How does a protein grip a helix crowded with arginines? Their charged tips invite carboxylates, but pairing charges means giving up bound water, and the nearby hydrophobic side chains need a different kind of partner. This is the problem posed by our site on the ribonuclease P protein component from an Actinomycetota bacterium. Every verdict on binding here, like every structure, comes from computation rather than measurement.

The target sequence is: MIGRLQRRSDFTRLTEEGTYVRFGGLWCRMIADSHLEQPQVGYAIGRSFGGAVQRNRMRRRLRVLLHTHADQLRPGLYLVGAQTSLLTASPADLGRAVDGLLHGITKHYE

The starting binder is a nanobody: QVQLVESGGGLVQAGGSLRLSCAASGIIDSIDFMGWYRQAPGKERELVAGILLAEDETYYADSVKGRFTISRDNAKNTVYLQMNSLKPEDTAVYYCAAELKDDADTLYWGQGTQVTVSS

A model of the two together, with the target as the first chain:
Amino acid sequence: MIGRLQRRSDFTRLTEEGTYVRFGGLWCRMIADSHLEQPQVGYAIGRSFGGAVQRNRMRRRLRVLLHTHADQLRPGLYLVGAQTSLLTASPADLGRAVDGLLHGITKHYE
Amino acid sequence: QVQLVESGGGLVQAGGSLRLSCAASGIIDSIDFMGWYRQAPGKERELVAGILLAEDETYYADSVKGRFTISRDNAKNTVYLQMNSLKPEDTAVYYCAAELKDDADTLYWGQGTQVTVSS
Repeated sequence: MIGRLQRRSDFTRLTEEGTYVRFGGLWCRMIADSHLEQPQVGYAIGRSFGGAVQRNRMRRRLRVLLHTHADQLRPGLYLVGAQTSLLTASPADLGRAVDGLLHGITKHYE
Repeated sequence: QVQLVESGGGLVQAGGSLRLSCAASGIIDSIDFMGWYRQAPGKERELVAGILLAEDETYYADSVKGRFTISRDNAKNTVYLQMNSLKPEDTAVYYCAAELKDDADTLYWGQGTQVTVSS
């Protein structure tokens, strides 16, 4: 199960201590934290990505994709963002980008 | 403000099929995502299949691709999960979930329906 990143202090902690992972136009700031019950994920899709409808669509697509792979994430804090090049990505292309991002994330657990 | 009612679960032999239904009621005009999660004994709840209603885009977990199909009935505010080639590993309580477009981080849940696949 994936929870929602909500606390301002958690965003600050990610900014100060988080590890970057990048793949295929996606990026992630992450901190593994075994004291948490579940991964907590936020989405950094800012105004430069597009209009409100486009941003909400990308957040939902990323959320759905991450939820189908939730077992690959350890408890911790995660902030996920996307470059504007992904605005028109097909479901298959976005899926491959998420797969690559998850591969990079899981390498940091090793 | 959204109620979800699942139906269609049951006991089936491996290789068999089931079709789950989820009917939505309440403030359904704002629903922008519906999906099926499942929870096996001792496991965390996982997304199995989802559909983005405005885009008509479907998403599947790798473990079910090619076997499960999510679909919807535009007239009835209902989504379906057709489950074919069922395996014992598919045994779980299946939950319908929905998300409103203006409340993007809140999932509304049904009560769940049991699916049991015997070998």

Numbering runs sequentially along each chain and follows no antibody scheme. In the starting model, acidic residues in the binder's CDR loops meet the target's R57, R60, R61 and R63. Binder F33, L47 and Y59 gather around target V64, while the framework also reaches target M1, H67 and T68. Each mutant is made from, and compared with, the best design so far, which we call the working design.

What happens with D56→N, which removes a charge from a binder CDR2 residue that has no lasting contact with the target?

Result: The mutant ranks about the same, and we keep the starting design. Asparagine finds no steady partner either, so this charge seems to matter little.

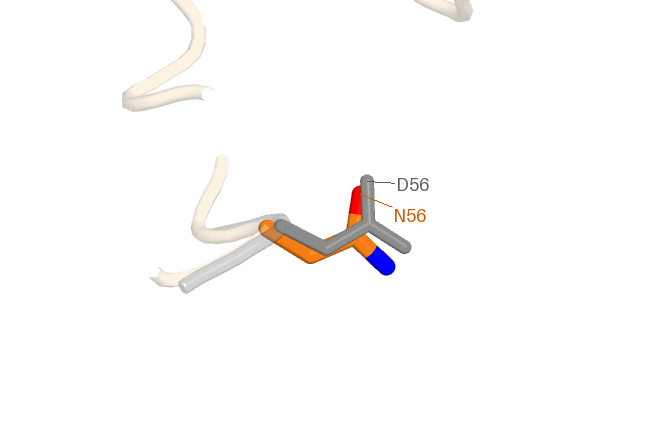
Binder D56→N, with the old side chain gray and the new one orange; target residues, blue in these close-ups, are too distant to appear here. Only one of the repeated predictions is pictured each time, with dashes for its possible hydrogen bonds; some don't hold up in repeat predictions, and the text doesn't count them.

Can the binder trade two acids for larger, uncharged side chains through D32→L and E57→Y? In CDR1, D32 lies against target R60 and forms a salt bridge with it. In CDR2, E57 pairs with target R57 and R61 and touches P91.

Result: The pair is predicted to impair binding severely and is dropped. No reliable bound arrangement emerges. Lost charge pairing is a plausible cause, but we cannot divide the blame between the substitutions.

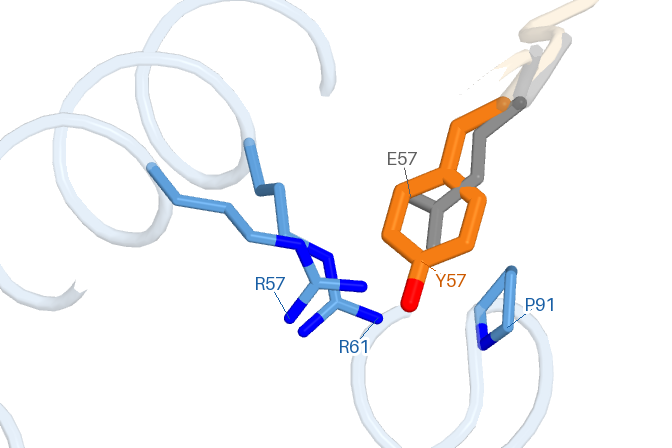
Binder E57→Y, overlaid on the working design's pose near target R57, R61 and P91.

How does the binder take an added acid, Y59→E? This CDR2 tyrosine hydrogen-bonds to target R61 and rests on V64 and L65.

Result: Glutamate is expected to reduce affinity sharply, so tyrosine stays. The mutant cannot be placed with confidence. Even with an arginine nearby, a carboxylate is probably a poor cover for valine and leucine.

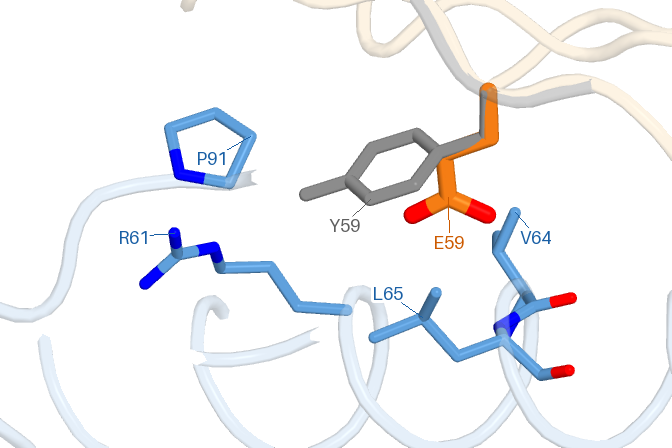
Binder Y59→E, superimposed on the working design's pose beside target R61, V64, L65 and P91.

What about the opposite exchange elsewhere in CDR2, E55→Y? The binder's glutamate lies along target R57 and makes a salt bridge to it.

Result: This substitution is predicted to improve binding and enters the working design. Tyrosine gives up the salt bridge but stays against target R57, and binder Y59 gains contact with target P91. An aromatic face can suit an arginine, and that packing may offset the lost ion pair.

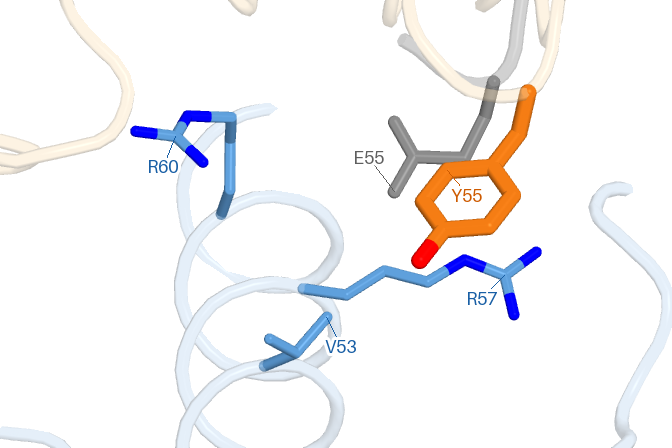
Binder E55→Y with target V53, R57 and R60.

In CDR3, what follows from E99→I? In the working design, binder E99 forms salt bridges with target R60 and R63.

Result: The mutant ranks far lower and is set aside. Its position on the target is uncertain, but isoleucine presumably leaves these neighboring arginines without their shared countercharge.

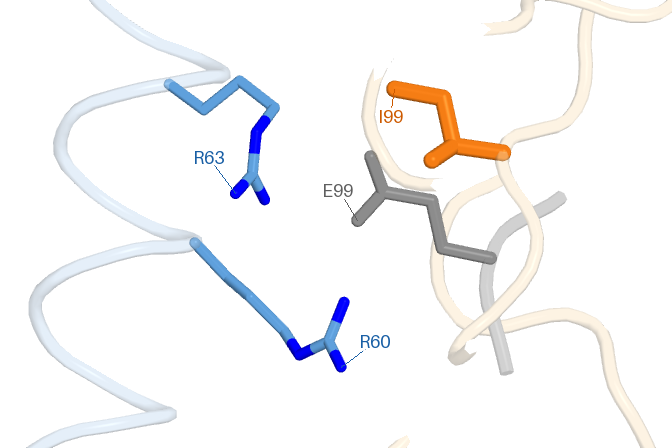
Binder E99→I beside target R60 and R63.

Farther along CDR3, how does D105→W fare? Binder D105 touches target R4 and pairs its charge with R4 and R63.

Result: Predicted affinity is essentially unchanged, and the working design keeps aspartate. Tryptophan lies against target R4 and Y43, so new packing may balance the lost salt bridges, or those bridges may contribute little.

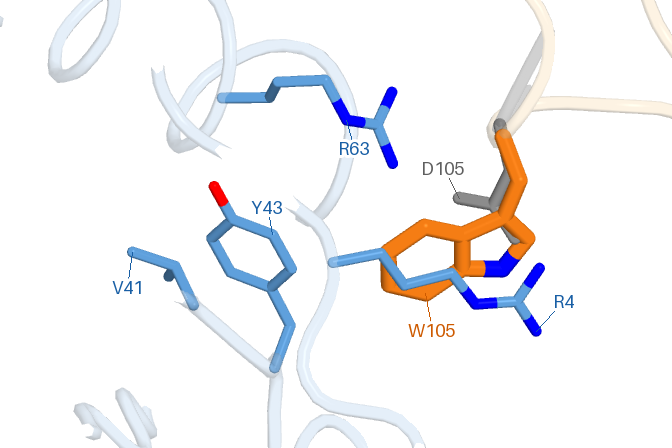
Binder D105→W among target R4, V41, Y43 and R63.

Suppose we keep a charge and shorten its reach, with E57→D? Binder E57 bridges target R57 and R61 while touching P91.

Result: Shortening it is predicted to destabilize the complex greatly, and glutamate remains. There is no trustworthy structure to inspect. The extra methylene may be needed to reach the arginines or the proline, since charge alone does not appear sufficient.

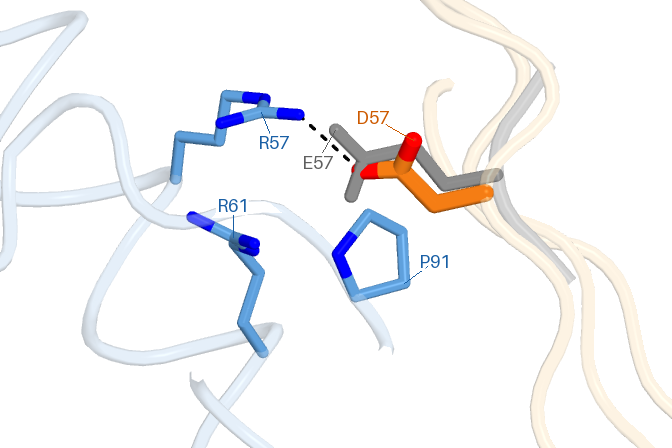
Binder E57→D with target R57, R61 and P91.

What if one binder position gains an acid as another loses one, through Y55→D and E99→I? Y55 rests on target R57, and E99 pairs with target R60 and R63.

Result: Together they are expected to reduce affinity greatly, and neither is kept. The model settles on no dependable binding mode. E99→I alone brings a similarly large setback, so we learn only that aspartate at 55 does not rescue it.

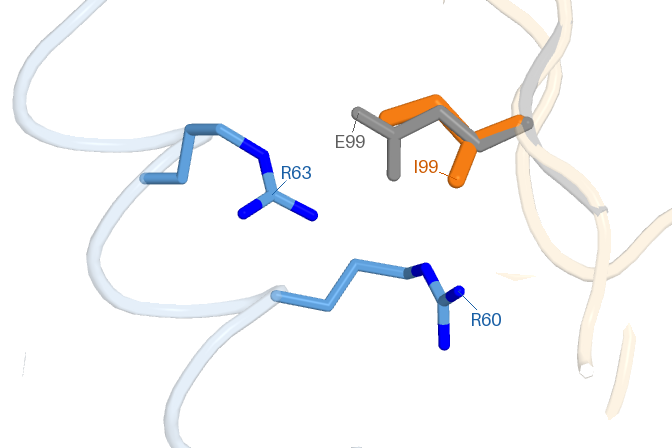
Binder E99→I in the double mutant, laid onto the working design's pose by target R60 and R63.

How do D32→N and L52→I behave together? Binder D32 contacts target R60 through both packing and a salt bridge, while L52 in CDR2 leans on target R61.

Result: The mutant ranks level with the working design, which stays as it is. Asparagine still touches target R60 without the salt bridge, isoleucine meets R60 and R61, and binder D105 loses its bridge to target R63. The charge at 32 may be dispensable, although the substitutions could be offsetting each other.

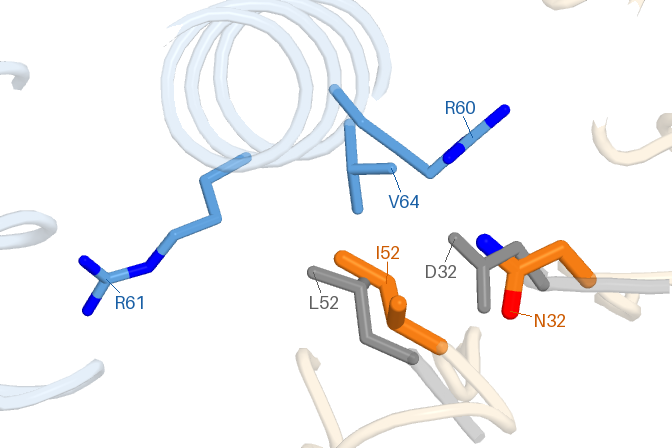
Binder D32→N and L52→I around target R60, R61 and V64.

What does a neutral amide do in place of a ring, with Y59→Q? Binder Y59 now packs against target R61, V64, L65 and P91, and hydrogen-bonds to R61.

Result: Glutamine is predicted to impair binding and is not adopted. It retains target V64 and L65 but loses R61 and P91, and the nanobody shifts. Binder D32 turns toward target R57 and binder F33 meets target R60, while the framework's hydrogen bonds to target H67 and M1 disappear. The tyrosine may therefore help orient the whole binder.

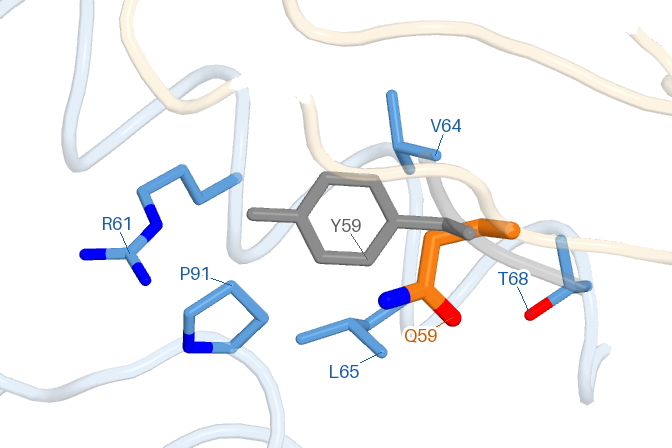
Binder Y59→Q facing target R61, V64, L65, T68 and P91.

And if we trim a methyl and a hydroxyl from the binder, with T58→S and Y59→F? T58 only grazes target P91, while Y59 has its hydrogen bond to target R61 and its packing there and on V64, L65 and P91.

Result: This combination ranks far lower and is discarded. Serine has no stable contact, and phenylalanine keeps only target V64. New contacts form with target R57 and R61, but binder Y37 loses its hydrogen bond to target H67, and binder E57 and D105 lose bridges to target R57 and R63, respectively. The missing hydroxyl is a reasonable suspect, though its effect is not isolated.

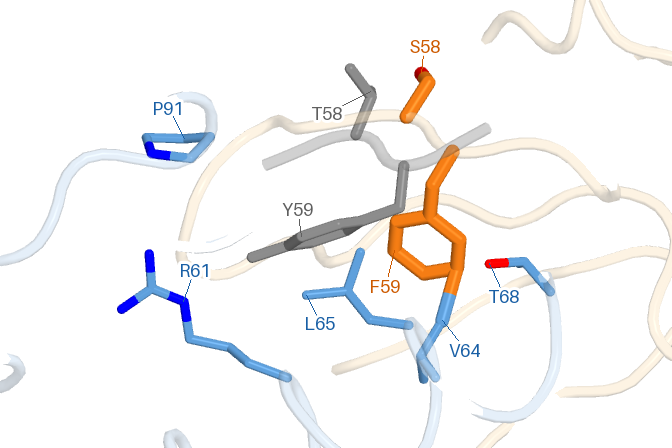
Binder T58→S and Y59→F with target R61, V64, L65, T68 and P91.

What comes of enlarging a binder side chain with L52→Y? The leucine sits against target R61.

Result: A large loss of affinity is predicted, so leucine is retained. No convincing placement is found. Since isoleucine is tolerated here alongside D32→N, the ring may simply be too bulky.

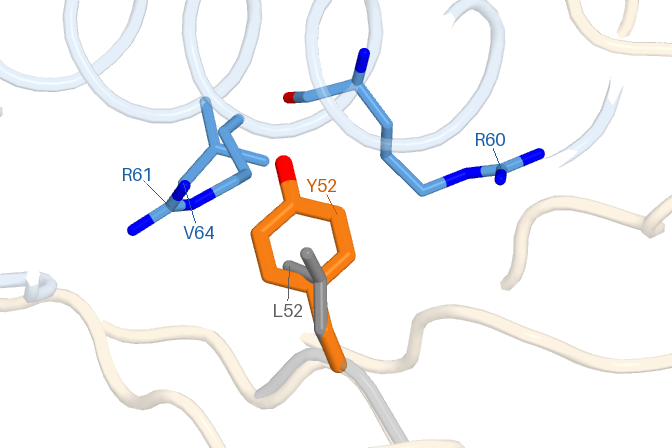
Binder L52→Y, overlaid on the working design's pose near target R60, R61 and V64.

How does tyrosine do in CDR3, as K101→Y? The binder's lysine carries a positive charge and only brushes target R60.

Result: The mutant ranks lower, and lysine stays. The new residue hydrogen-bonds to target R60 through the backbone, so the contacts do not explain the decline.

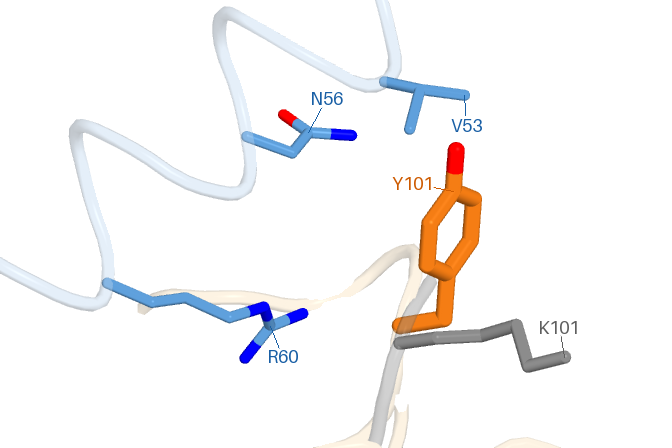
Binder K101→Y near target V53, N56 and R60.

What happens when we shorten another acid, with E99→D? Binder E99 holds salt bridges to target R60 and R63.

Result: Aspartate is expected to enhance affinity greatly, and it joins Y55 in the working design. It preserves the bridges and also packs against target R60. Binder F33, Y37 and R45 gain packing with target R60, H67 and M1, respectively, although binder D105 loses its salt bridges. The shorter acid probably lets the surfaces settle closer while still pairing the arginines, which isoleucine cannot do.

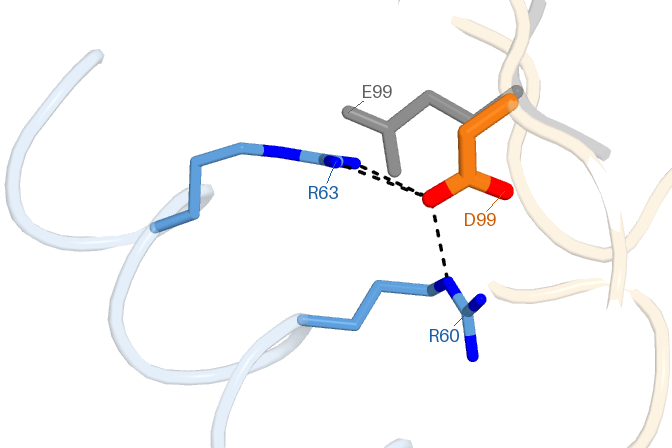
Binder E99→D beside target R60 and R63.

With that change in place, how does Y59→L fare? Binder Y59 hydrogen-bonds to target R61 and covers V64, L65 and P91.

Result: Leucine is predicted to destabilize the complex markedly and is left behind. It reaches target V64 and L65 but neither R61 nor P91. As with the other replacements here, the likely shortfall is that it lacks tyrosine's combination of a broad ring and a polar tip.

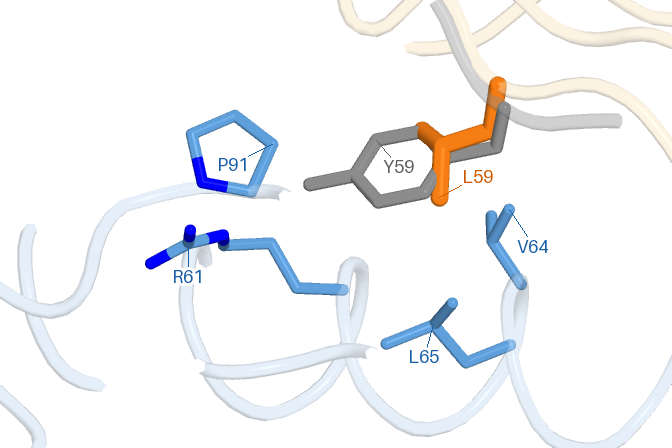
Binder Y59→L with target R61, V64, L65 and P91.

What do we get from D32→E together with the reversion Y55→E? Binder D32 packs and pairs with target R60, and binder Y55 lies on target R57.

Result: The pair is predicted to improve binding, and both pass into the working design. Binder E55 regains its salt bridge to target R57 as binder E57 loses its own, and E32 touches target R60 without a bridge. Binder L52 meets target R61, and backbone hydrogen bonds link binder R45 to target M1 and binder D102 to target N56. Binder L47 loses contact with target V64 and a backbone bond to H67. Because tyrosine outranks glutamate at 55 in the starting background, either E32 supplies the gain or the preference at 55 depends on its surroundings.

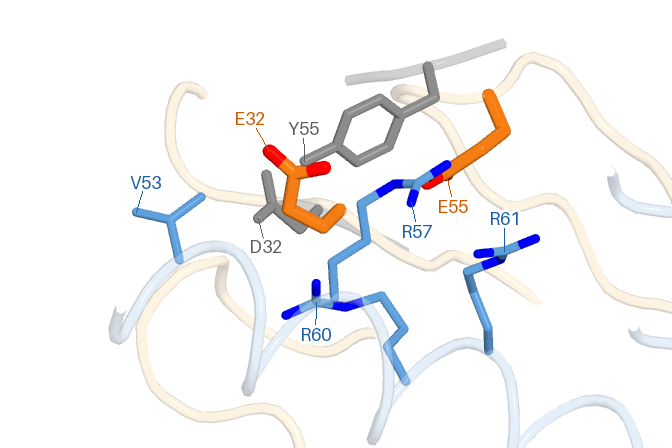
Binder D32→E and Y55→E among target V53, R57, R60 and R61.

What does reversing a charge do, with K101→D? Binder K101 now rests on target V53 and makes a backbone hydrogen bond to R60.

Result: The reversal is expected to reduce affinity and is not carried forward. Aspartate exchanges those contacts for a backbone hydrogen bond to target N56, while binder D102 and A104 lose theirs to that residue. Binder L47 and E57 recover earlier contacts, but R45 loses its bond to target M1. With tyrosine also disfavored here, lysine may help hold CDR3 in a suitable shape.

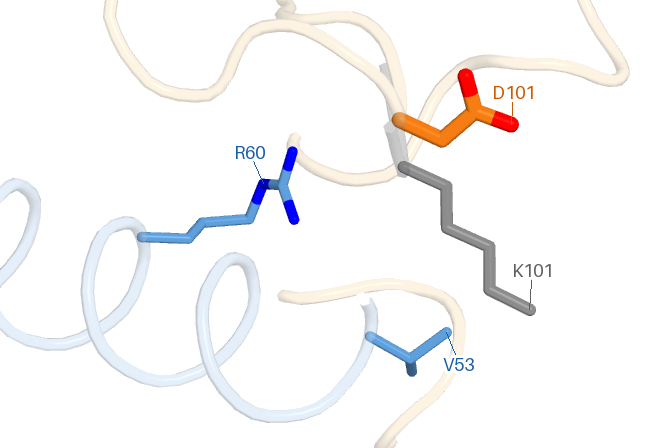
Binder K101→D near target V53 and R60.

The best design overall carries D32→E and E99→D, with position 55 back at its original glutamate. It ranks far higher than the start, and its interface is predicted with confidence.

Its sequence is: QVQLVESGGGLVQAGGSLRLSCAASGIIDSIEFMGWYRQAPGKERELVAGILLAEDETYYADSVKGRFTISRDNAKNTVYLQMNSLKPEDTAVYYCAADLKDDADTLYWGQGTQVTVSS

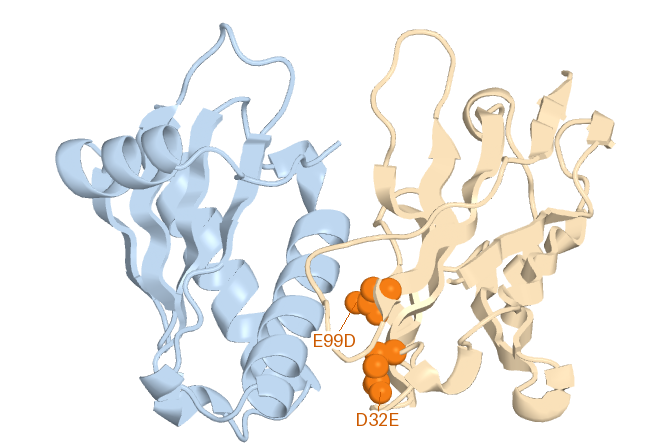
The whole final complex, with the target pale blue, the binder pale orange, and the side chains changed by D32→E and E99→D as orange spheres.

So what does this target want from a binder? The predictions favor acids of the proper length: a short aspartate at binder 99 to pair with target R60 and R63, and a longer glutamate at 57, although in the final model that residue only packs against target P91. They favor tyrosine at binder 59 over target V64 and L65, even though its hydrogen bond to R61 is absent from the final model. A modest aliphatic side chain suits binder 52, and lysine suits 101, within a CDR3 whose backbone bonds to target N56, R60 and R63.

Binder positions 32, 55, 56 and 105 appear more permissive, with glutamates at 32 and 55 favored as a pair. The predictions argue against replacing Y59, shortening E57, putting a bulky ring at 52 or making 99 hydrophobic. They also discourage adding an acid merely because the target is positive, since each carboxylate needs a suitable place and reach.